Mutations in a minibinder against ChpC

The target is the chemosensory pili system protein ChpC from Pseudomonadota.

Target sequence: MAELPREIRGVMVPITEGRVLLPNATVAEVISYTRPESIPNAPAWLLGRLPWRGWRLPLFSFPMLTGQLADESRTNARVAVLKALGGNASMPFLALLAQGFPRLTTITQELLIPTSDEHPHAPGVRAEVLVRDDRAIIPDLDAIEGMVARALAA

Starting binder sequence: GSSEPQSAEEEARNRAALEATFKEYAKKHPKEAAKLEKKRGPGSVLKAMLEPAKKGVRAFDRFIRRVLGLDQ

This is the structural model for those sequences.
Amino acid sequence: MAELPREIRGVMVPITEGRVLLPNATVAEVISYTRPESIPNAPAWLLGRLPWRGWRLPLFSFPMLTGQLADESRTNARVAVLKALGGNASMPFLALLAQGFPRLTTITQELLIPTSDEHPHAPGVRAEVLVRDDRAIIPDLDAIEGMVARALAA
Amino acid sequence: GSSEPQSAEEEARNRAALEATFKEYAKKHPKEAAKLEKKRGPGSVLKAMLEPAKKGVRAFDRFIRRVLGLDQ
């Protein structure tokens, strides 16, 4: 406990039918959604490539990637640009479709409660939690980077 | 092959994007940027610029694992 902080900063990213909780350190920028460039033969959850600061970011939908939805709305959507920390020099950033403006959230121990729904963690899901009574999914970002990289190589 | 010239153009675009990314990083982290200017090699610069985020993610991960009882 002495080396563990009493609180940590996260970012709650709205998605269709829920939220994703990310470490604050992974979020580089939040921008408005624009139609991405198509990627030939990409899976449905890999929505395309989005220009950002000279990069062409792979844009994905989290609920589509986990298999919870067949499609996610882009109307008035935002994009959370994320730092990809897996060491792939060709993909230092990637982008997450958001259904609203992400919110910086300070999390203490009592605010973070695991849910009793421990059934299968789909690829890309690390944990399911309540954050101050809001349901959220903590993604497995390393797994997601791998899925995106494999989809781009196919 | 047509894919090879496009790949070389993508690499050039990625180098230019990295330079722009480093300029923005240097505005926020001037002392760290000065240290990185002594290093050469685009992979090493990118890795160093992203290292503070890795530290933050590890701290977040440790907090989440402890609070959720995921320690092994």

All structures and changes in binding described here come from computation, not from measurement.

The first step, L18K+R65D, leaves predicted affinity about level. Binder position 18 rests on target W55 as either leucine or lysine, while D65 turns a like-charge encounter with target R126 into a salt bridge. The better charge pairing brings no net gain, and the starting design remains the parent sequence.

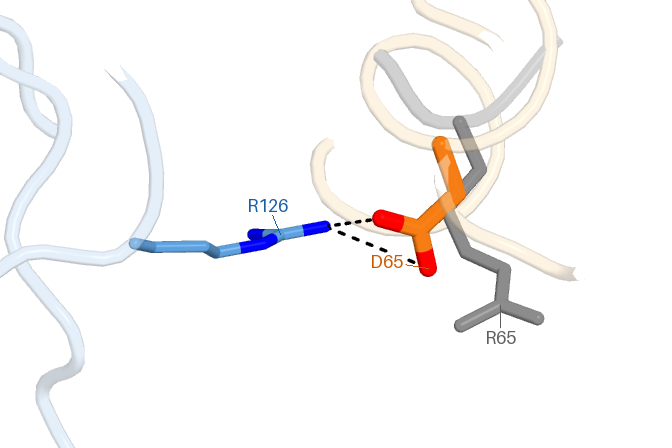
R65D is shown by target R126, with the old side chain in gray, the new one in orange and target residues in blue. Throughout, dashed lines are the polar contacts of just the one model drawn; the text follows the consensus of the predictions, so the two can differ.

With L18F+T21Q, the modelled interface improves. The pose shifts, and both positions, in the binder's first helix, leave target W55. F18 settles among target V11, V30, F101, P102 and L104, a nonpolar patch that plausibly suits an aromatic ring. Q21 hydrogen-bonds to target N24 and lies against L104, and binder Q6 gains a hydrogen bond to the backbone of target F101. Both mutations enter the parent sequence.

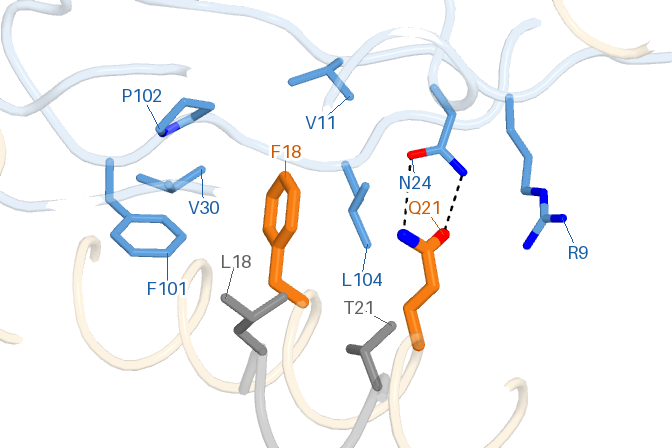
L18F+T21Q is shown with target V11, N24, V30, F101, P102 and L104, the old binder overlaid on the new pose.

Computed binding goes down with K54F+F63V+R65Q, all in the third helix. Binder F63 spans a broad target site that includes L4, P5, I8, I107 and L112, whereas valine reaches only P5 and I8. F54 loses the lysine's contact with target L85, and Q65 only grazes target R126. An underfilled site at 63 is a likely cause, though not an isolated one, and the set is dropped.

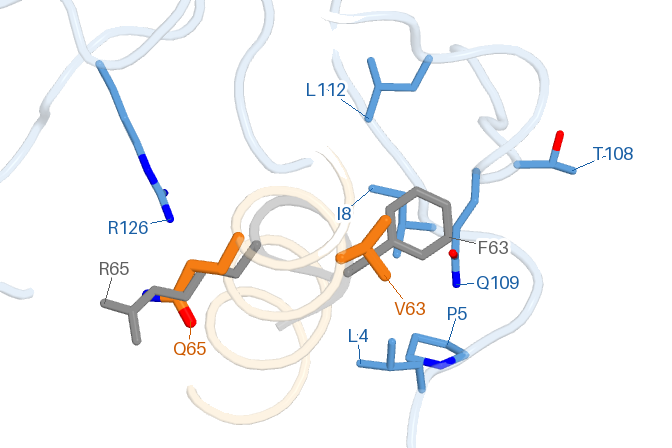
F63V+R65Q appears with target L4, P5, I8, T108, Q109, L112 and R126.

E11I+V45Y makes predicted affinity fall sharply. Isoleucine gives up the salt bridge from binder E11 to target R78 and the contact with F101, while tyrosine fails to keep the valine's contact with target W55. The pose shifts, and binder Q6 also lets go of target F101. Neither new side chain finds a steady partner, and neither is kept.

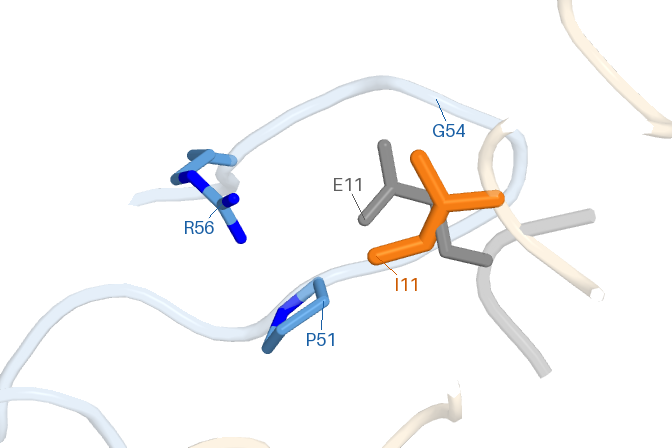
E11I is shown with target P51, G54 and R56, the old binder overlaid on the new pose.

A59D+F60V is inferior to the parent sequence by the score. Binder F60 covers target I8, L21, L22 and P23, but valine misses both leucines. Position 59 is peripheral either way, brushing target I8 before and P5 after. The nonpolar site at 60 seems to need more reach than valine offers.

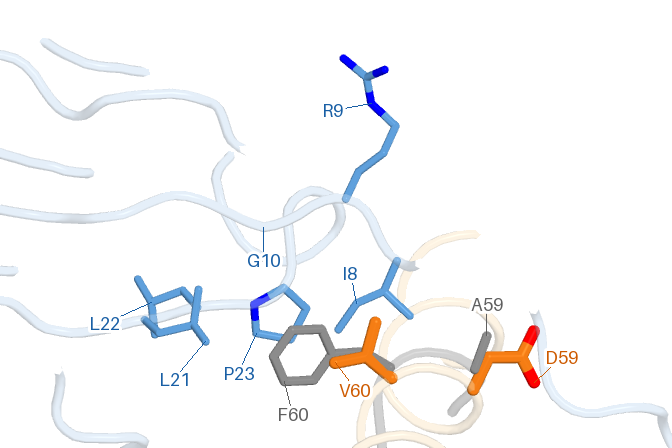
A59D+F60V is drawn with target I8, R9, G10, L21, L22 and P23.

The step Q6K+L46E is predicted to destabilize the complex. K6 loses the glutamine's contacts with target G100 and F101, including the backbone hydrogen bond. E46 gains a hydrogen bond to target W55 and still meets F93, but leaves P92. Either the lost bond or a charge against aromatic surface could be responsible, and the parent sequence stands.

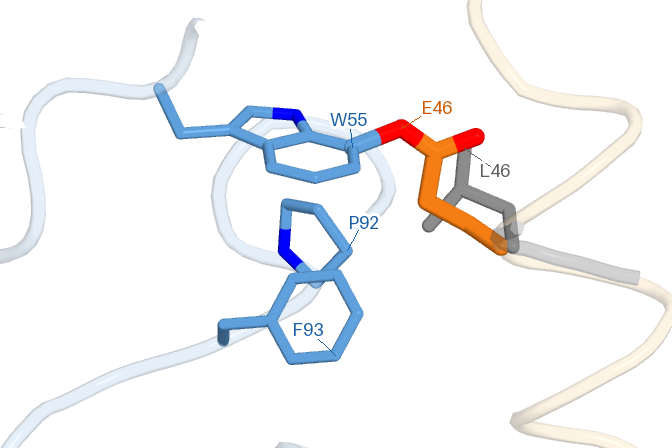
L46E is shown beside target W55, P92 and F93.

Predicted affinity rises with K47A+A48W. Neither loop position has a steady target contact beforehand. Now A47 sits against target V27 and forms a backbone-to-backbone hydrogen bond with A28, while W48 lies on target A28 and K83 and hydrogen-bonds to the A28 backbone. Binder S44 also bonds to target E29. The loop appears to dock along the edge of a target strand, and the pair is carried forward.

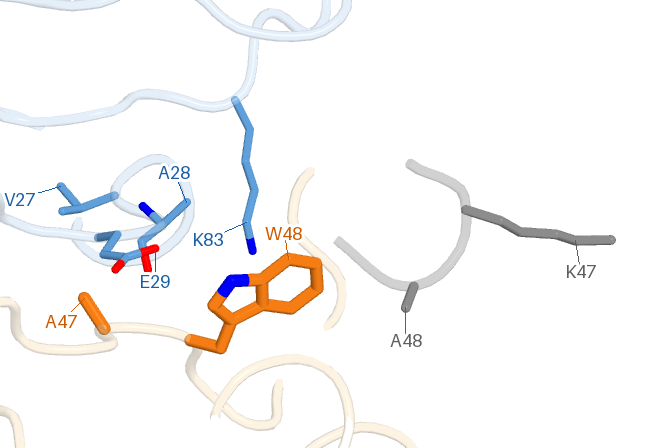
K47A+A48W is shown with target V27, A28, E29 and K83, the old binder overlaid on the new pose.

Under R15W+G56V, the modelled interface deteriorates severely. In the parent sequence, R15 leans on target F101 near R78, and G56 just reaches target A25. The variant cannot be placed reliably on the target, so there are no new contacts to explain the loss. Added bulk at either site may interfere, and both mutations are discarded.

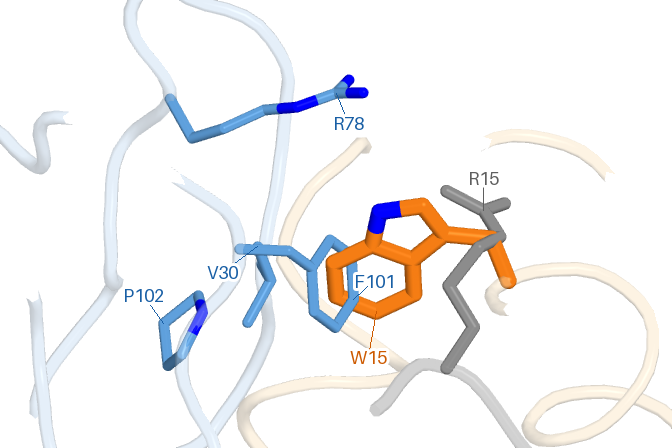
R15W is shown with target V30, R78, F101 and P102, the variant overlaid on the earlier pose.

A47I+R65D sends computed binding down and is not retained. I47 keeps the alanine's contacts with target V27 and A28, and D65 again forms a salt bridge with target R126. Binder W48 now bonds to target A28 through its own backbone, and binder N14 loses its hydrogen bond to target F101. The mutated sites themselves do not explain the decline.

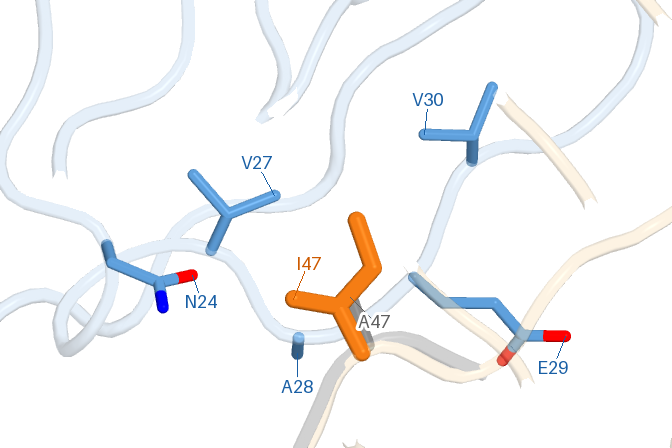
A47I appears with target N24, V27, A28, E29 and V30.

For V45M+I64W+R65M, predicted affinity falls. Binder V45 pairs its backbone with target V30 and touches F101, but methionine lies on target W55 instead, and binder S44 loses target E29 and I31. W64 adds target R126 and A127 to the existing I138 contact, while M65 has no steady partner. Loosening the loop may outweigh the added helix contacts, and the parent sequence is unchanged.

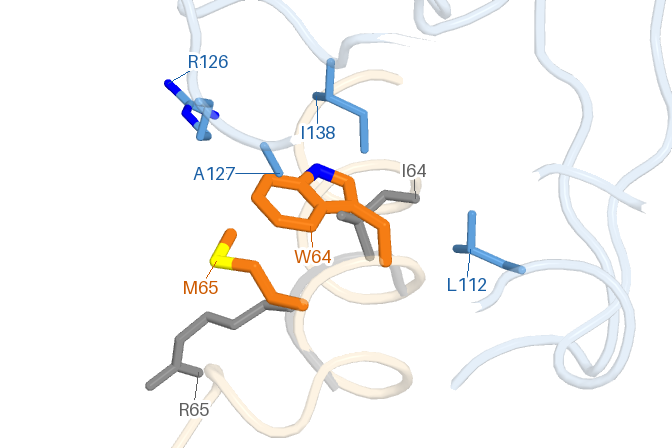
I64W+R65M is drawn with target L112, R126, A127 and I138.

R15L+A17T+L36W is far inferior by the score. All three positions lose their target partners: F101 for R15, L104 for A17, and R53 for the backbone of L36. The pose shifts, and binder Q6 detaches from target G100 and F101. With so much rearranged, no single mutation can be blamed, and none is kept.

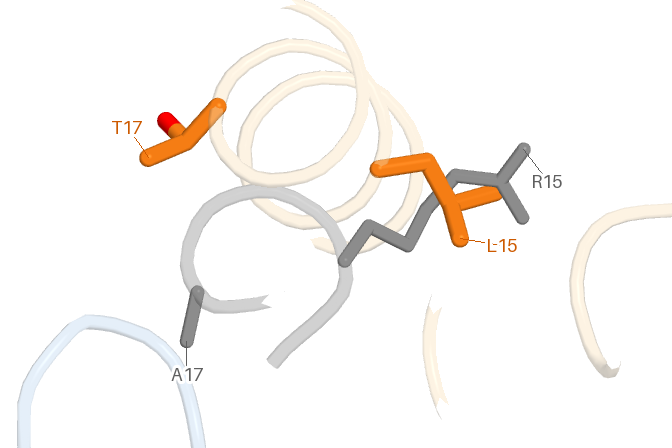
R15L+A17T is shown with the old binder overlaid on the new pose and no target residue near enough to draw.

The step H29N+G41P+M49S is predicted to stabilize the complex. P41 meets target I31, where glycine has no steady contact. S49 only skims target N24 and A25, which methionine covers more fully, and binder position 29 stays off the interface. Proline may both add nonpolar contact and stiffen the loop, but its share is not isolated. All three join the parent sequence.

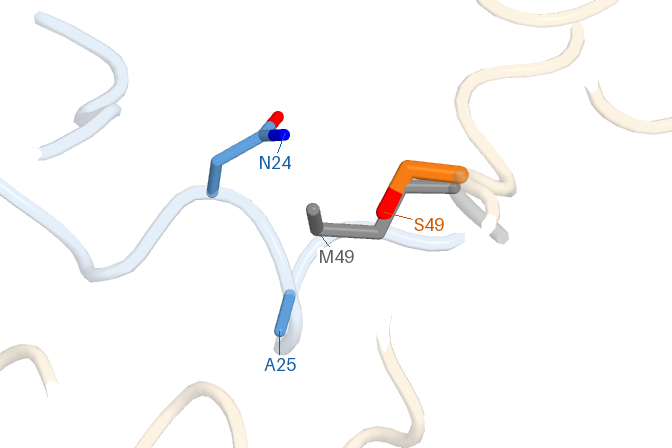
M49S is shown next to target N24 and A25.

The modelled interface deteriorates with L36R+P41N+L46V. R36 preserves the backbone hydrogen bond to target R53. However, N41 and V46 make only glancing contacts, where proline rests on target I31 and leucine on target E29. A looser fit along the strand is the likely cost, and the mutations are set aside.

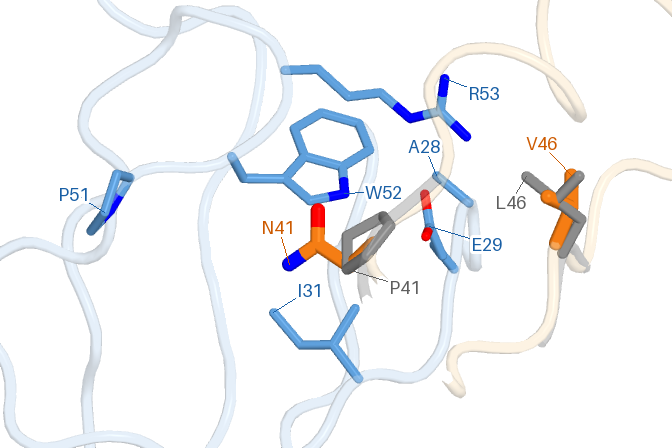
P41N+L46V appears with target A28, E29, I31, P51, W52 and R53.

After A17V+K38R, computed binding is essentially unchanged. Valine touches target L104 as alanine does, although binder Q21 loses its own contact there. Position 38 has no steady partner with either basic side chain. The pair seems tolerated, but it is not adopted.

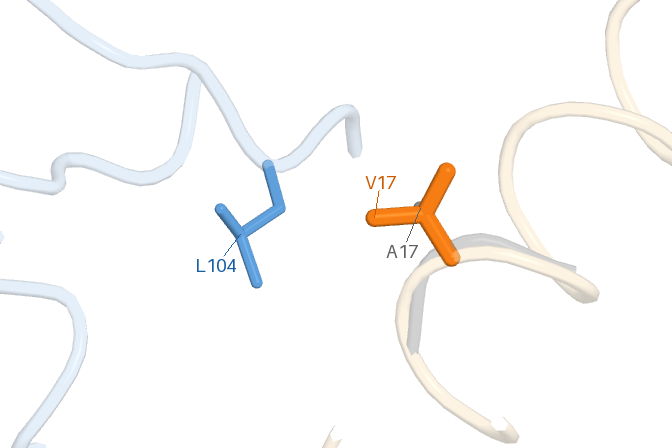
A17V is shown against target L104.

Predicted affinity falls steeply with R15D+V57M. D15 still touches target F101 and removes the like-charge pairing with R78, while M57 keeps target P23 and L85 and adds L141. Elsewhere, binder A47 and F63 lose some packing, on target A28 and L4 respectively. These contacts do not account for so large a drop, and the parent sequence stays.

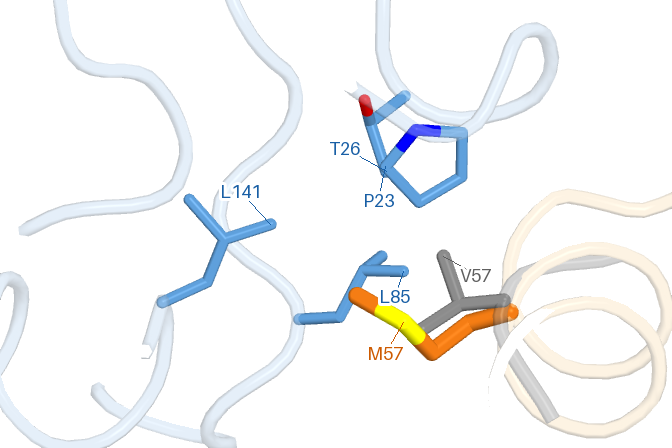
V57M is drawn with target P23, T26, L85 and L141.

A47K+W48A, which restores the starting residues at both positions, is inferior by the score. K47 lies on target W55 and P92 rather than pairing with A28, and A48 loses the tryptophan's hold on target A28 and K83. Binder P41 and S44 also part from target I31 and E29. This suggests that A47 and W48 together position the wider loop, and both remain.

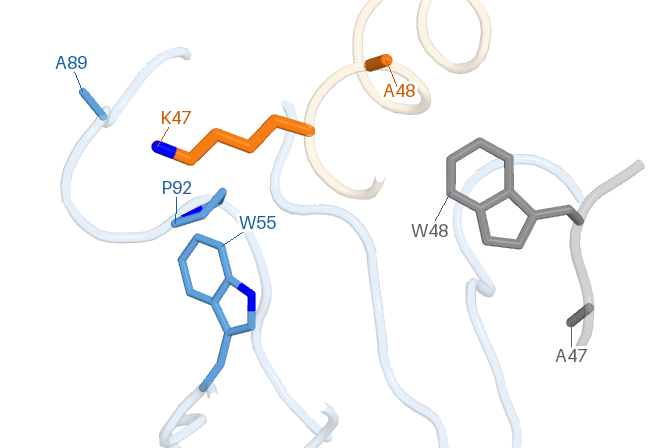
A47K+W48A is shown with target W55, A89 and P92, the old binder overlaid on the new pose.

With R15L+R65F, computed binding goes down. L15 keeps contact with target F101, and F65 lies on target R126 and A127, so both like-charge pairings disappear. Yet binder N14 loses its hydrogen bond to target F101, and binder Q6 leaves target G100. Every variant that replaces R15 fares worse, hinting that arginine helps seat this helix, although it is never changed alone. Neither mutation is kept.

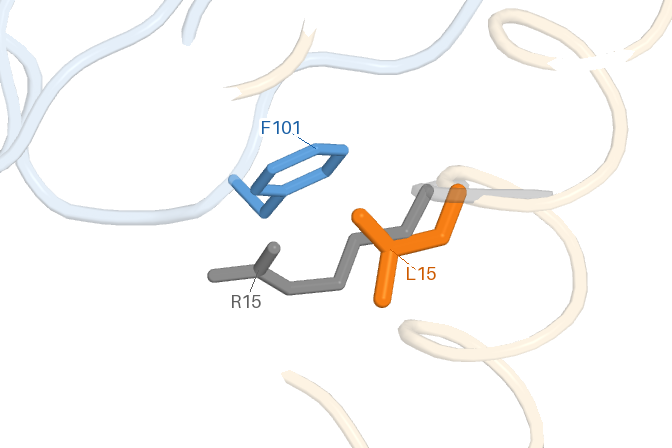
R15L is shown beside target F101.

F18Y+S49G+K54L is predicted to destabilize the complex. Y18 retains target P102 and L104 but loses V11, F101 and R103, perhaps because its hydroxyl fits poorly in a largely nonpolar patch. G49 gives up the serine's faint contacts, and L54 scarcely reaches target L85, on which the lysine rests. Any of these may contribute, and the set is dropped.

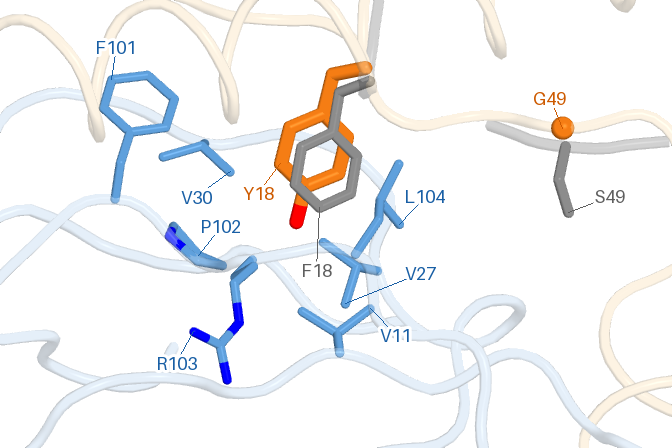
F18Y+S49G appears with target V11, V27, V30, F101, P102, R103 and L104.

With F18L+A47K+W48A, the modelled interface deteriorates greatly. L18 reaches only F101 and L104 of the target patch, and K47 and A48 have no steady contacts. Binder N14 and A17 lose packing as well. Because the decline exceeds that of A47K+W48A alone, F18 appears to contribute in its own right, and the parent sequence is retained.

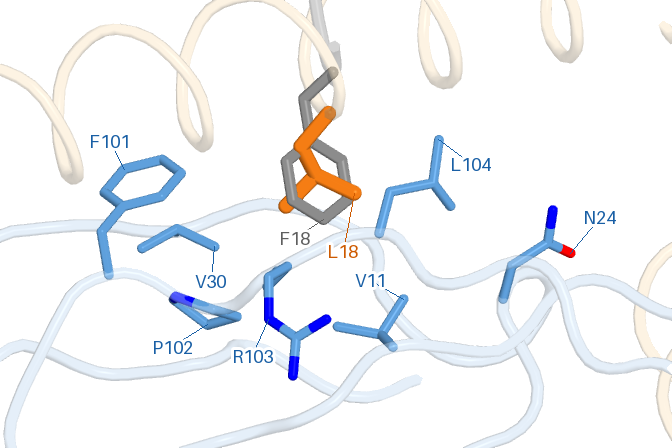
F18L is drawn with target V11, N24, V30, F101, P102, R103 and L104.

The best design carries L18F+T21Q+H29N+G41P+K47A+A48W+M49S. It is far superior to the start by the score, and its interface is predicted with confidence.

Final binder sequence: GSSEPQSAEEEARNRAAFEAQFKEYAKKNPKEAAKLEKKRPPGSVLAWSLEPAKKGVRAFDRFIRRVLGLDQ

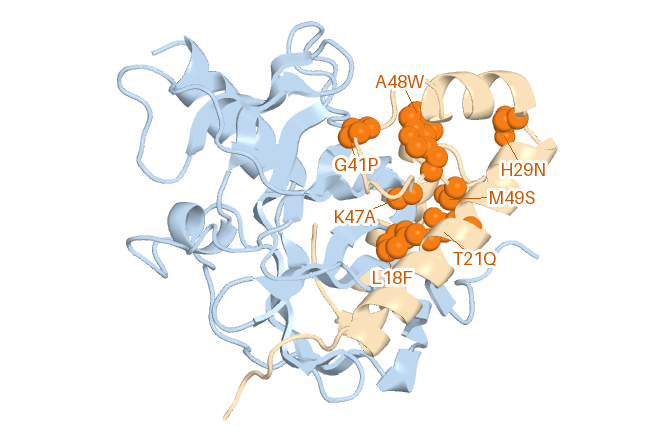
The final complex is shown with the target in pale blue, the binder in pale orange and side chains that differ from the start as orange spheres.

The predictions favor a binder that holds ChpC in three regions. In the first helix, they favor phenylalanine at 18, over leucine and probably tyrosine, for the target patch of V11, F101, P102 and L104. Polar binder residues surround it: Q6 and N14 bond to the backbone of target F101, E11 pairs with target R78, and Q21 bonds to target N24. Binder R15 is best kept despite the nearby positive charge.

In the loop, they favor backbone pairing of binder V45 and A47 with target V30 and A28, and a small residue at 47 beside tryptophan at 48. Binder P41 on target I31, and S44 and L46 on target E29, complete that fit. Variants with larger side chains at 45 or 47 fare worse.

In the third helix, they favor large aromatic side chains at 60 and 63 around target I8, supported by nonpolar binder V57, I64, V67 and L68 and a salt bridge from D61 to target R126. They argue against shrinking those aromatics, pulling the loop off the strand, or counting on charge repair: no step that replaces binder R15 or R65 raises predicted affinity, though each carries other mutations too.